# Side-chain swaps in a minibinder for a Bacteroides acetyltransferase

The target is a putative colanic acid biosynthesis acetyltransferase from Bacteroides.

Target sequence: MGWKRMLLRAFGAKIASTAVVYATARVFQPWLLIMDDYACLADGVDCYNAAPIHIGRNATVSQRAFLCTAGHNIMDPHHHQIDAPIVIEEQAWVCAEAFVIQGVTVGQGAVCAARAVVIKDVEPWTVVGGNPAKFIKERMLINVSGGGGG

Starting minibinder: MSAERLAEELFARVAAVHRSAGTTYEFLDGAEREARLAHREGLSEAEVESVLREASRLHRRQGFPR

The predicted pose of the binder on its target:
Amino acid sequence: MGWKRMLLRAFGAKIASTAVVYATARVFQPWLLIMDDYACLADGVDCYNAAPIHIGRNATVSQRAFLCTAGHNIMDPHHHQIDAPIVIEEQAWVCAEAFVIQGVTVGQGAVCAARAVVIKDVEPWTVVGGNPAKFIKERMLINVSGGGGG
Amino acid sequence: MSAERLAEELFARVAAVHRSAGTTYEFLDGAEREARLAHREGLSEAEVESVLREASRLHRRQGFPR
């Protein structure tokens, strides 16, 4: 069992026993973190959360990705902080060094490509990338049962 | 040393980390360090988790600045 997972749970995180949290991952407010079965927070991930972050079943947040639930309204002269949750749905994949802002849902099976800056919801089973992140293509999983011809 | 004493010492050390930490990240890092030491001294992982869960009430009641 990883010590980071045990520590986060002790401080209120709801992390499934099959979920993986790398030792270098950081979570600002553990009591606002939920990780479902087989979810993964990889090396150097930062969950900077002042609102809930939910990592769904089989979802992966890859190395050094940044999930930030805190933002500011640049139209507000007092710069009041905006806090809104982030949801990484089942089978979604936030690739290495991607940045996800407050209030975003990364839809089921969606992929945020490496170093994407994700500022709005991502449709299920799509791949987005770039800054700001934009649609690249549909995600198609390889069918492992269809091995050979013949 | 008995598990009860180790647990009491771990709680006290984590409470001290809580008093001195300026951020949640600093608190969590220090708590992990103390937990690992207590485990090396003989406290089981389950007992460490239990102590930390109790100590977490200190953090959540007071809160930390962002």

All structures and binding outcomes here come from computation, not measurement.

## E32L/H39F/R66P

Q: How does the starting binder fare with E32L/H39F in helix 2 and R66P at its tail?

A: Predicted affinity increases greatly, and this variant becomes the parent for the next swaps. Leu32 gives up Glu32's salt bridge to target Lys4 but touches Trp3 as well as Leu7. Phe39 replaces histidine against target Trp3, and Pro66 rests on target Phe28, which arginine only grazed. Nonpolar side chains plausibly suit these greasy surfaces, though no swap is isolated.

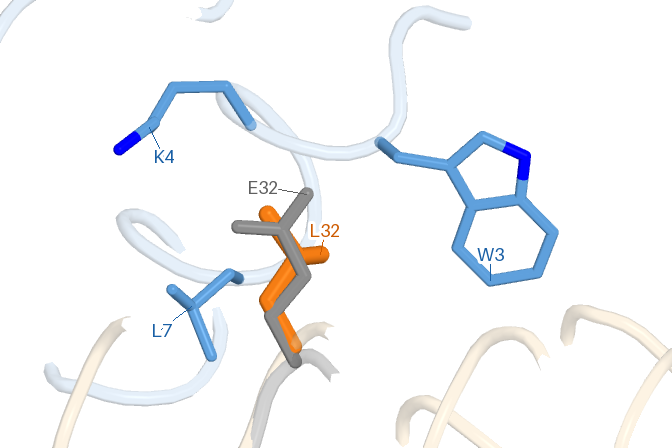
E32L near target Trp3, Lys4 and Leu7, with the old side chain gray, the new one orange and target residues blue. Throughout, dashed lines are the polar contacts of just the one model drawn; the discussion ignores those that don't recur across predictions.

## R36K/G63P

Q: What follows from R36K in helix 2 with G63P in the tail loop?

A: The variant is a better predicted binder and becomes the parent. Lys36 lies against target Trp3 as arginine did, and position 63 makes no consistent contact either way. The contacts leave the gain unexplained, though proline may stiffen the loop.

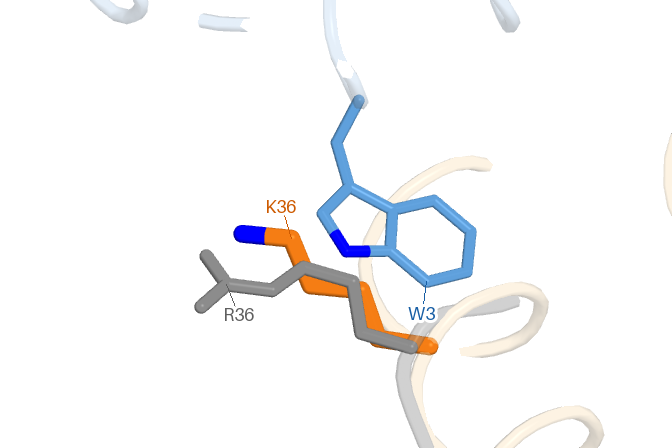
R36K beside target Trp3.

## Y25F/F39M

Q: What does Y25F/F39M do in helix 2?

A: The variant is predicted to bind much more weakly, so the parent stays. Without a hydroxyl, Phe25 keeps target Arg26, Val27 and Phe28 but loses the hydrogen bond to Asp46 and contact with Tyr48. Met39 still meets target Trp3. The missing bond is a likely cause, although losing the ring at 39 may contribute.

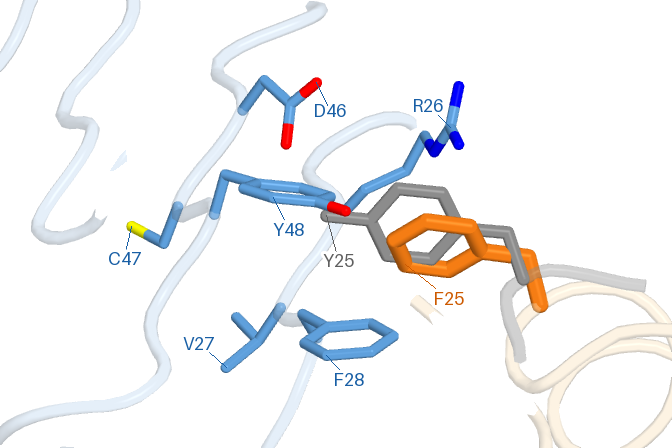
Y25F with target Arg26, Phe28, Asp46 and Tyr48.

## L52M/R53F

Q: How does the calculation treat L52M/R53F in helix 3?

A: It strongly disfavors the pair. Leu52 spans target Met6, Leu7, Ala10 and Phe11, whereas Met52 reaches only the first two. Phe53 also has less contact with target Ala10 than arginine had. Poorer coverage of the target helix may explain the drop.

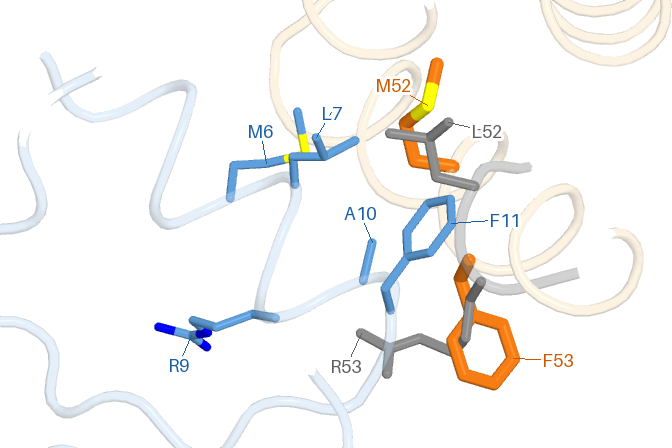
L52M/R53F facing target Met6, Leu7, Ala10 and Phe11.

## F27Y/K36I/P66K

Q: What happens with F27Y/K36I in helix 2 and P66K at the tail?

A: Predicted affinity decreases sharply. In the parent, these positions touch target Phe11, Trp3 and Phe28, respectively. The variant cannot be placed reliably on the target, so its contacts offer no explanation.

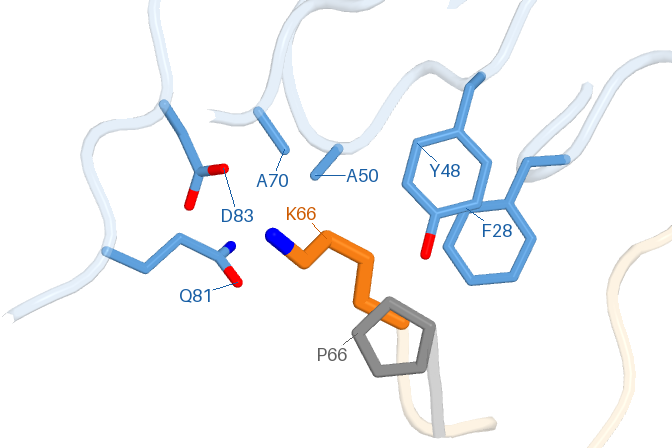
P66K with target Phe28, Tyr48, Ala50 and Gln81.

## L28F/S56T

Q: What comes of enlarging a residue on each interface helix with L28F/S56T?

A: The variant is expected to be a weaker binder. Both positions still touch target Phe11, and the new ring also reaches Pro30, but binder His59 loses contact with Phe11. The added bulk may crowd this patch.

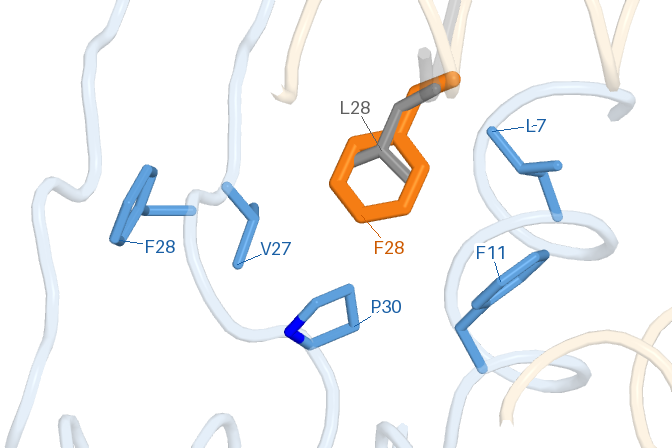
Binder swap L28F near target Phe11 and Pro30.

## T24S/Q62N

Q: What comes of trimming helix 2 and the tail loop with T24S/Q62N?

A: This variant is predicted to bind more tightly and is the new parent. Ser24 keeps threonine's contact with target Phe28 and adds a hydrogen bond to its backbone, perhaps because the smaller side chain positions its hydroxyl more freely. Position 62 still has no consistent partner. Binder Pro63 now meets target Trp31, while binder Arg53 nears the like-charged target Arg9. The new bond is a plausible but unisolated cause.

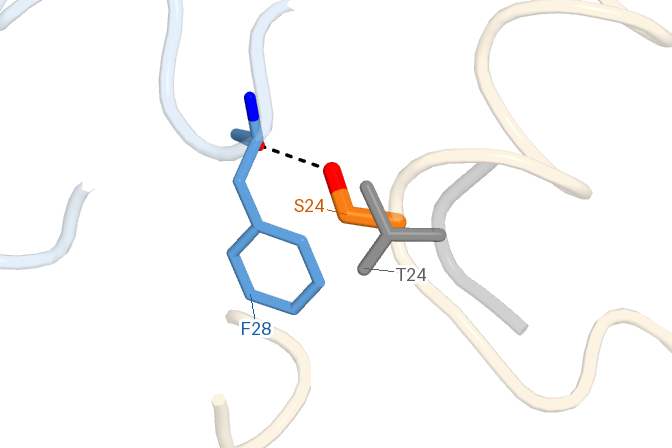
T24S beside target Phe28.

## F27Y/E49V/F64L

Q: How does F27Y/E49V/F64L, spanning both interface helices and the tail, compare?

A: Predicted affinity is about the same, and the parent is retained. Tyr27 keeps target Phe11, Val49 keeps Met6, and Leu64 remains marginal to the interface. Binder Arg53 loses its hydrogen bond to the target Arg9 backbone but also escapes that residue's charge, so the effects may cancel.

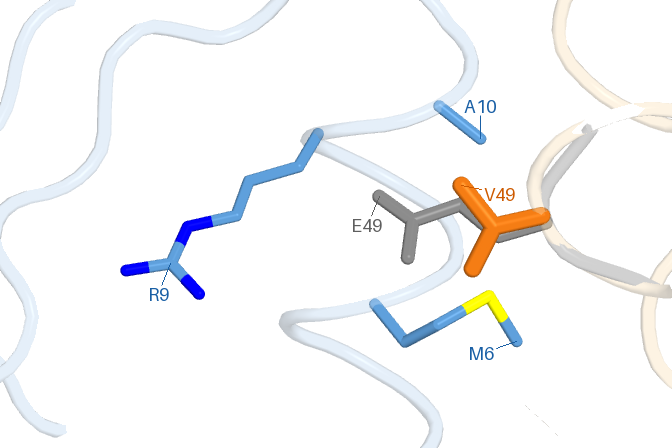
E49V near target Met6, Arg9 and Ala10.

## L32W/E45F

Q: What is the effect of aromatic rings in helices 2 and 3, through L32W/E45F?

A: The result is a poorer predicted binder. Trp32 touches the same target residues as leucine, Trp3 and Leu7, while Phe45 trades Met1 for Trp3 and Met6. The contacts show no clear cause, though large rings may fit awkwardly here.

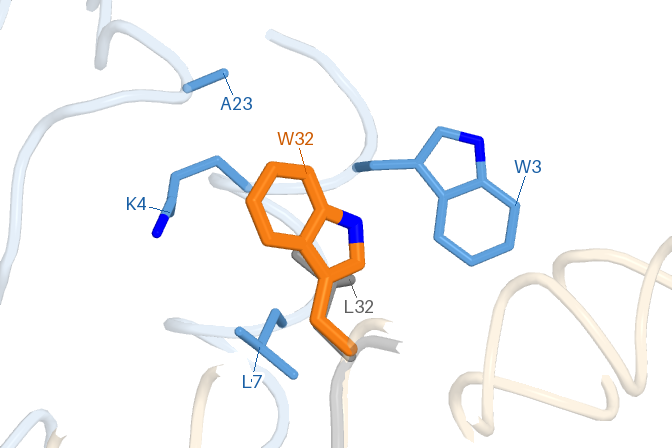
L32W with target Trp3, Lys4 and Leu7.

## F27Y/E49V

Q: What does F27Y/E49V do when binder Phe64 is left alone?

A: Predicted binding is essentially unchanged, and the parent stays. Contacts with target Phe11 and Met6 persist, and binder Arg53 again parts from target Arg9. Comparison with F27Y/E49V/F64L suggests that F64L matters little. Since Tyr27 is tolerated here, suspicion for the F27Y/K36I/P66K result shifts to the other two swaps.

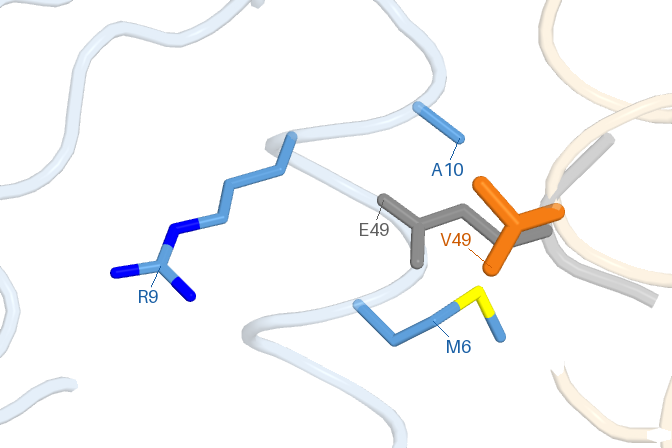
E49V alongside target Met6, Arg9 and Ala10.

## L32F/R53K

Q: How does the binder respond to L32F in helix 2 and R53K in helix 3?

A: Its predicted affinity decreases. Phe32 keeps target Trp3 and Leu7 without gaining a partner. Lys53 keeps target Ala10 but not the bond to Arg9, and binder Leu52 slips off target Met6. Losing that bond was tolerated before, so the ring or the shifted leucine may matter more.

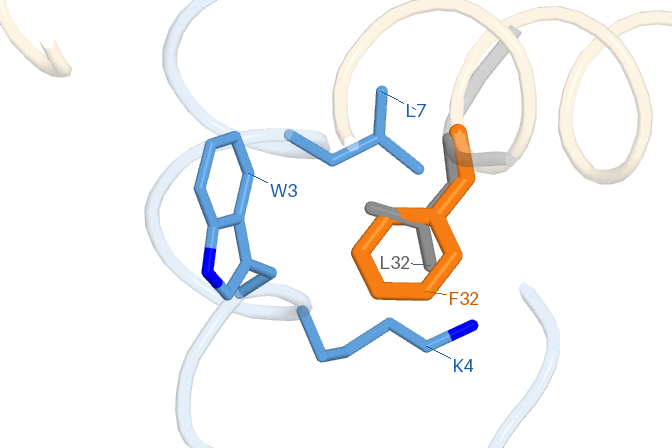
L32F next to target Trp3, Lys4 and Leu7.

## E49L/L52I

Q: What does E49L/L52I do to helix 3?

A: It makes a far poorer predicted binder. Leu49 still touches target Met6, but Ile52 loses it, keeping Ala10 and Phe11. Binder Arg53 also loses its bond to target Arg9. Position 49 accepted valine, so isoleucine's branch near the backbone at 52 is the likelier problem.

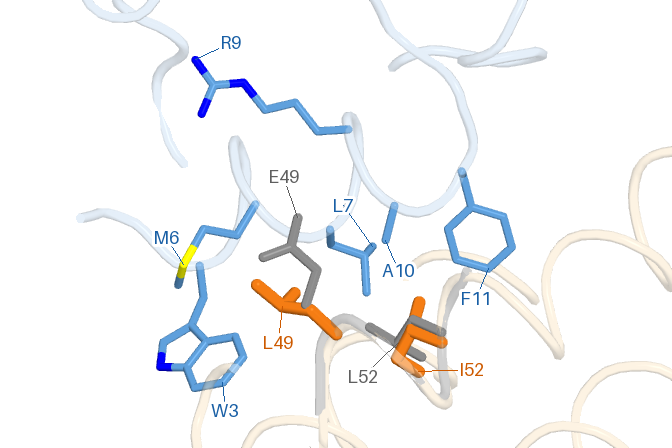
E49L/L52I facing target Met6, Arg9, Ala10 and Phe11.

## K36R/E49R/R53P

Q: What happens when K36R in helix 2 joins E49R/R53P in helix 3?

A: The calculation disfavors this variant. Arg36 and Arg49 maintain contact with target Trp3 and Met6, respectively. Pro53 only skims target Ala10 and drops the bond to Arg9, while binder Pro63 leaves target Trp31. Proline may distort the helix, and Arg49 may be unwelcome near the target's positive Arg9.

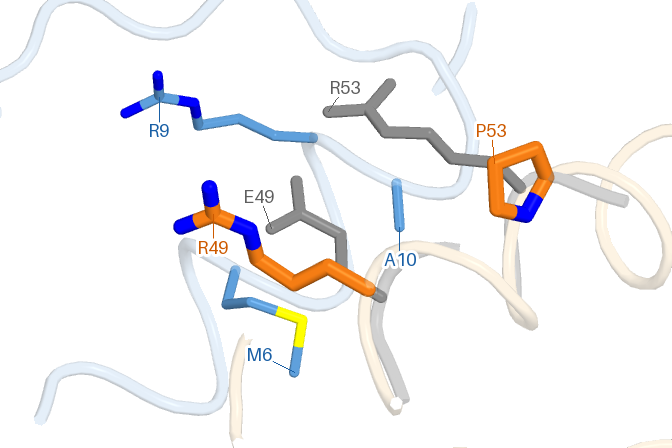
E49R/R53P near target Met6, Arg9 and Ala10.

## S24E/Y25L

Q: How does S24E/Y25L in helix 2 fare?

A: The variant is expected to be a much weaker binder. Glu24 touches target Phe28 without serine's backbone bond. Leu25 retains only target Arg26, losing Val27, Phe28, Tyr48 and the bond to Asp46. As with Y25F/F39M, the result suggests that this site needs tyrosine's reach and hydroxyl.

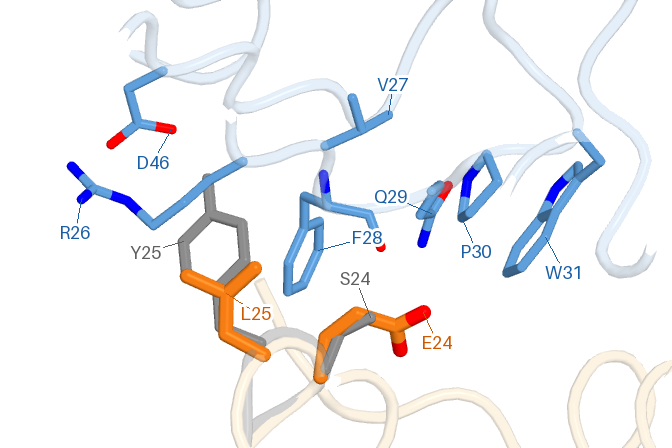
S24E/Y25L with target Arg26, Val27, Phe28 and Asp46.

## S24I/H59V

Q: What results from S24I in helix 2 and H59V in helix 3?

A: The variant is predicted to bind more weakly. Ile24 touches target Phe28 but has no hydroxyl to bond with its backbone. Val59 preserves histidine's contacts with target Phe11 and Trp31. Binder Tyr25 and Pro66 both lose target Tyr48, and Pro63 loses Trp31, so the missing bond may loosen this whole region.

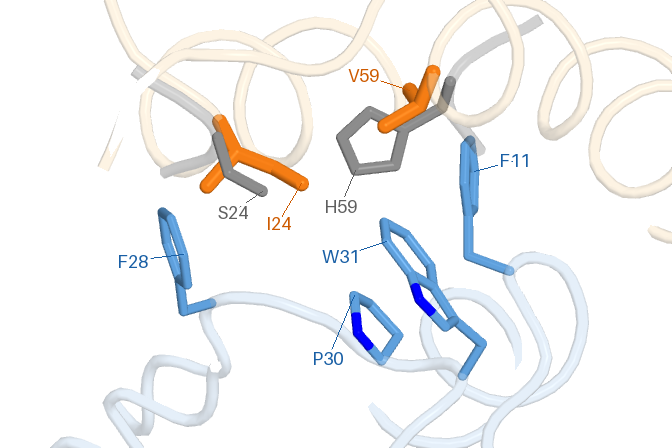
S24I/H59V near target Phe11, Phe28 and Trp31.

## E45S/F64I

Q: What about E45S in helix 3 with F64I in the tail?

A: Predicted affinity falls. Ser45 has only slight contact with target Met1, where glutamate rested, and Ile64, like phenylalanine, merely brushes target Phe28. Binder Tyr25 loses target Tyr48 and binder Arg53 leaves target Arg9, but both losses were tolerated in F27Y/E49V/F64L. Shortening residue 45 may be the cause, though the evidence is thin.

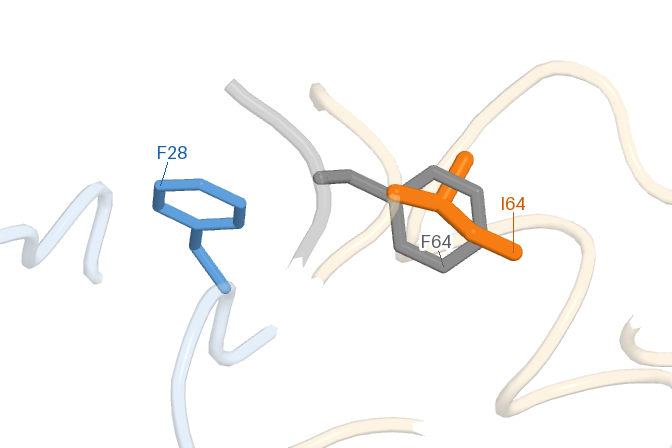
F64I beside target Phe28.

## L52V/R60K

Q: How do the conservative helix 3 swaps L52V/R60K compare with the parent?

A: They are heavily disfavored by the calculation. Val52 keeps target Ala10 and Phe11 but no longer reaches Met6, while Lys60 meets target Trp31 as arginine did. Methionine, isoleucine and valine at 52 each cover less of the target helix than leucine, a likely shared cause, although each comes with a second swap.

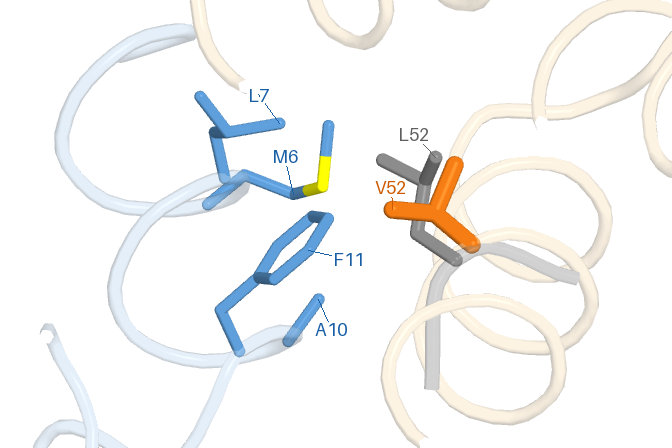
L52V facing target Met6, Leu7, Ala10 and Phe11.

## L28R/K36D/R53S

Q: What is the effect of L28R/K36D in helix 2 with R53S in helix 3?

A: Predicted affinity drops steeply. No dependable binding arrangement emerges, so any reason is tentative. Arg28 puts a charge where leucine touched the nonpolar target Phe11 and Pro30. Asp36 and Ser53 offer shorter side chains to target Trp3 and Ala10, respectively.

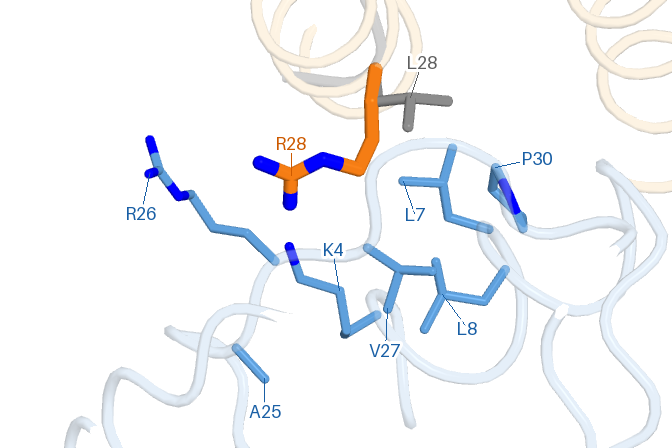
L28R, with the variant laid onto the parent's pose, near target Leu7, Val27 and Pro30.

## L32M/R60L

Q: What does L32M in helix 2 do together with R60L in helix 3?

A: It gives a poorer predicted binder. Met32 touches target Lys4 in addition to Trp3 and Leu7, and Leu60 stays against Trp31. The contacts do not explain the decline, though methionine's flexibility or the loss of arginine's charge beside an aromatic ring could contribute.

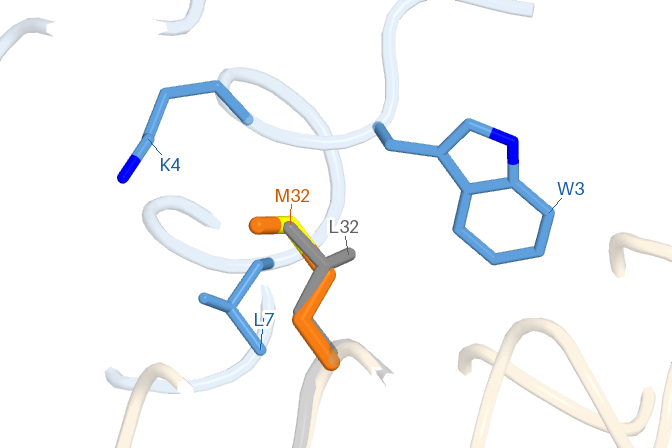
L32M with target Trp3, Lys4 and Leu7.

## What this target wants

The best design overall carries E32L/H39F/R66P, R36K/G63P and T24S/Q62N. It has a confidently modelled interface and is expected to be a much stronger binder than the start.

Its sequence: MSAERLAEELFARVAAVHRSAGTSYEFLDGALREAKLAFREGLSEAEVESVLREASRLHRRNPFPP

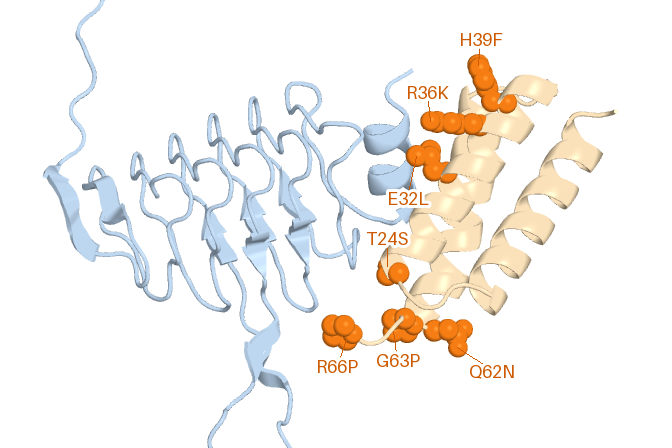
The whole final complex, with the target pale blue, the binder pale orange and side chains that differ from the start as orange spheres.

Every variant combines swaps, so preferences at single positions are inferences. Along the target helix from Trp3 to Phe11, the predictions favor nonpolar side chains of the right shape: binder Leu52 across Met6, Ala10 and Phe11, Leu32 on Trp3 and Leu7, and Leu28 on Phe11 and Pro30. Binder Phe39 and Lys36 also cover target Trp3.

Around target Phe28, they favor precise hydrogen bonds, from a small Ser24 to that residue's backbone and from Tyr25 to target Asp46. Binder Pro66 rests on target Phe28 and bonds through its backbone to Tyr48, while binder His59, Arg60 and Pro63 meet target Trp31.

The binder tolerates Tyr27, Val49 and Leu64 without predicted gain. The predictions favor avoiding any replacement of Leu52 or Tyr25, loss of the hydroxyl at 24, larger side chains at 28 or 32, charge at 28, and proline within helix 3.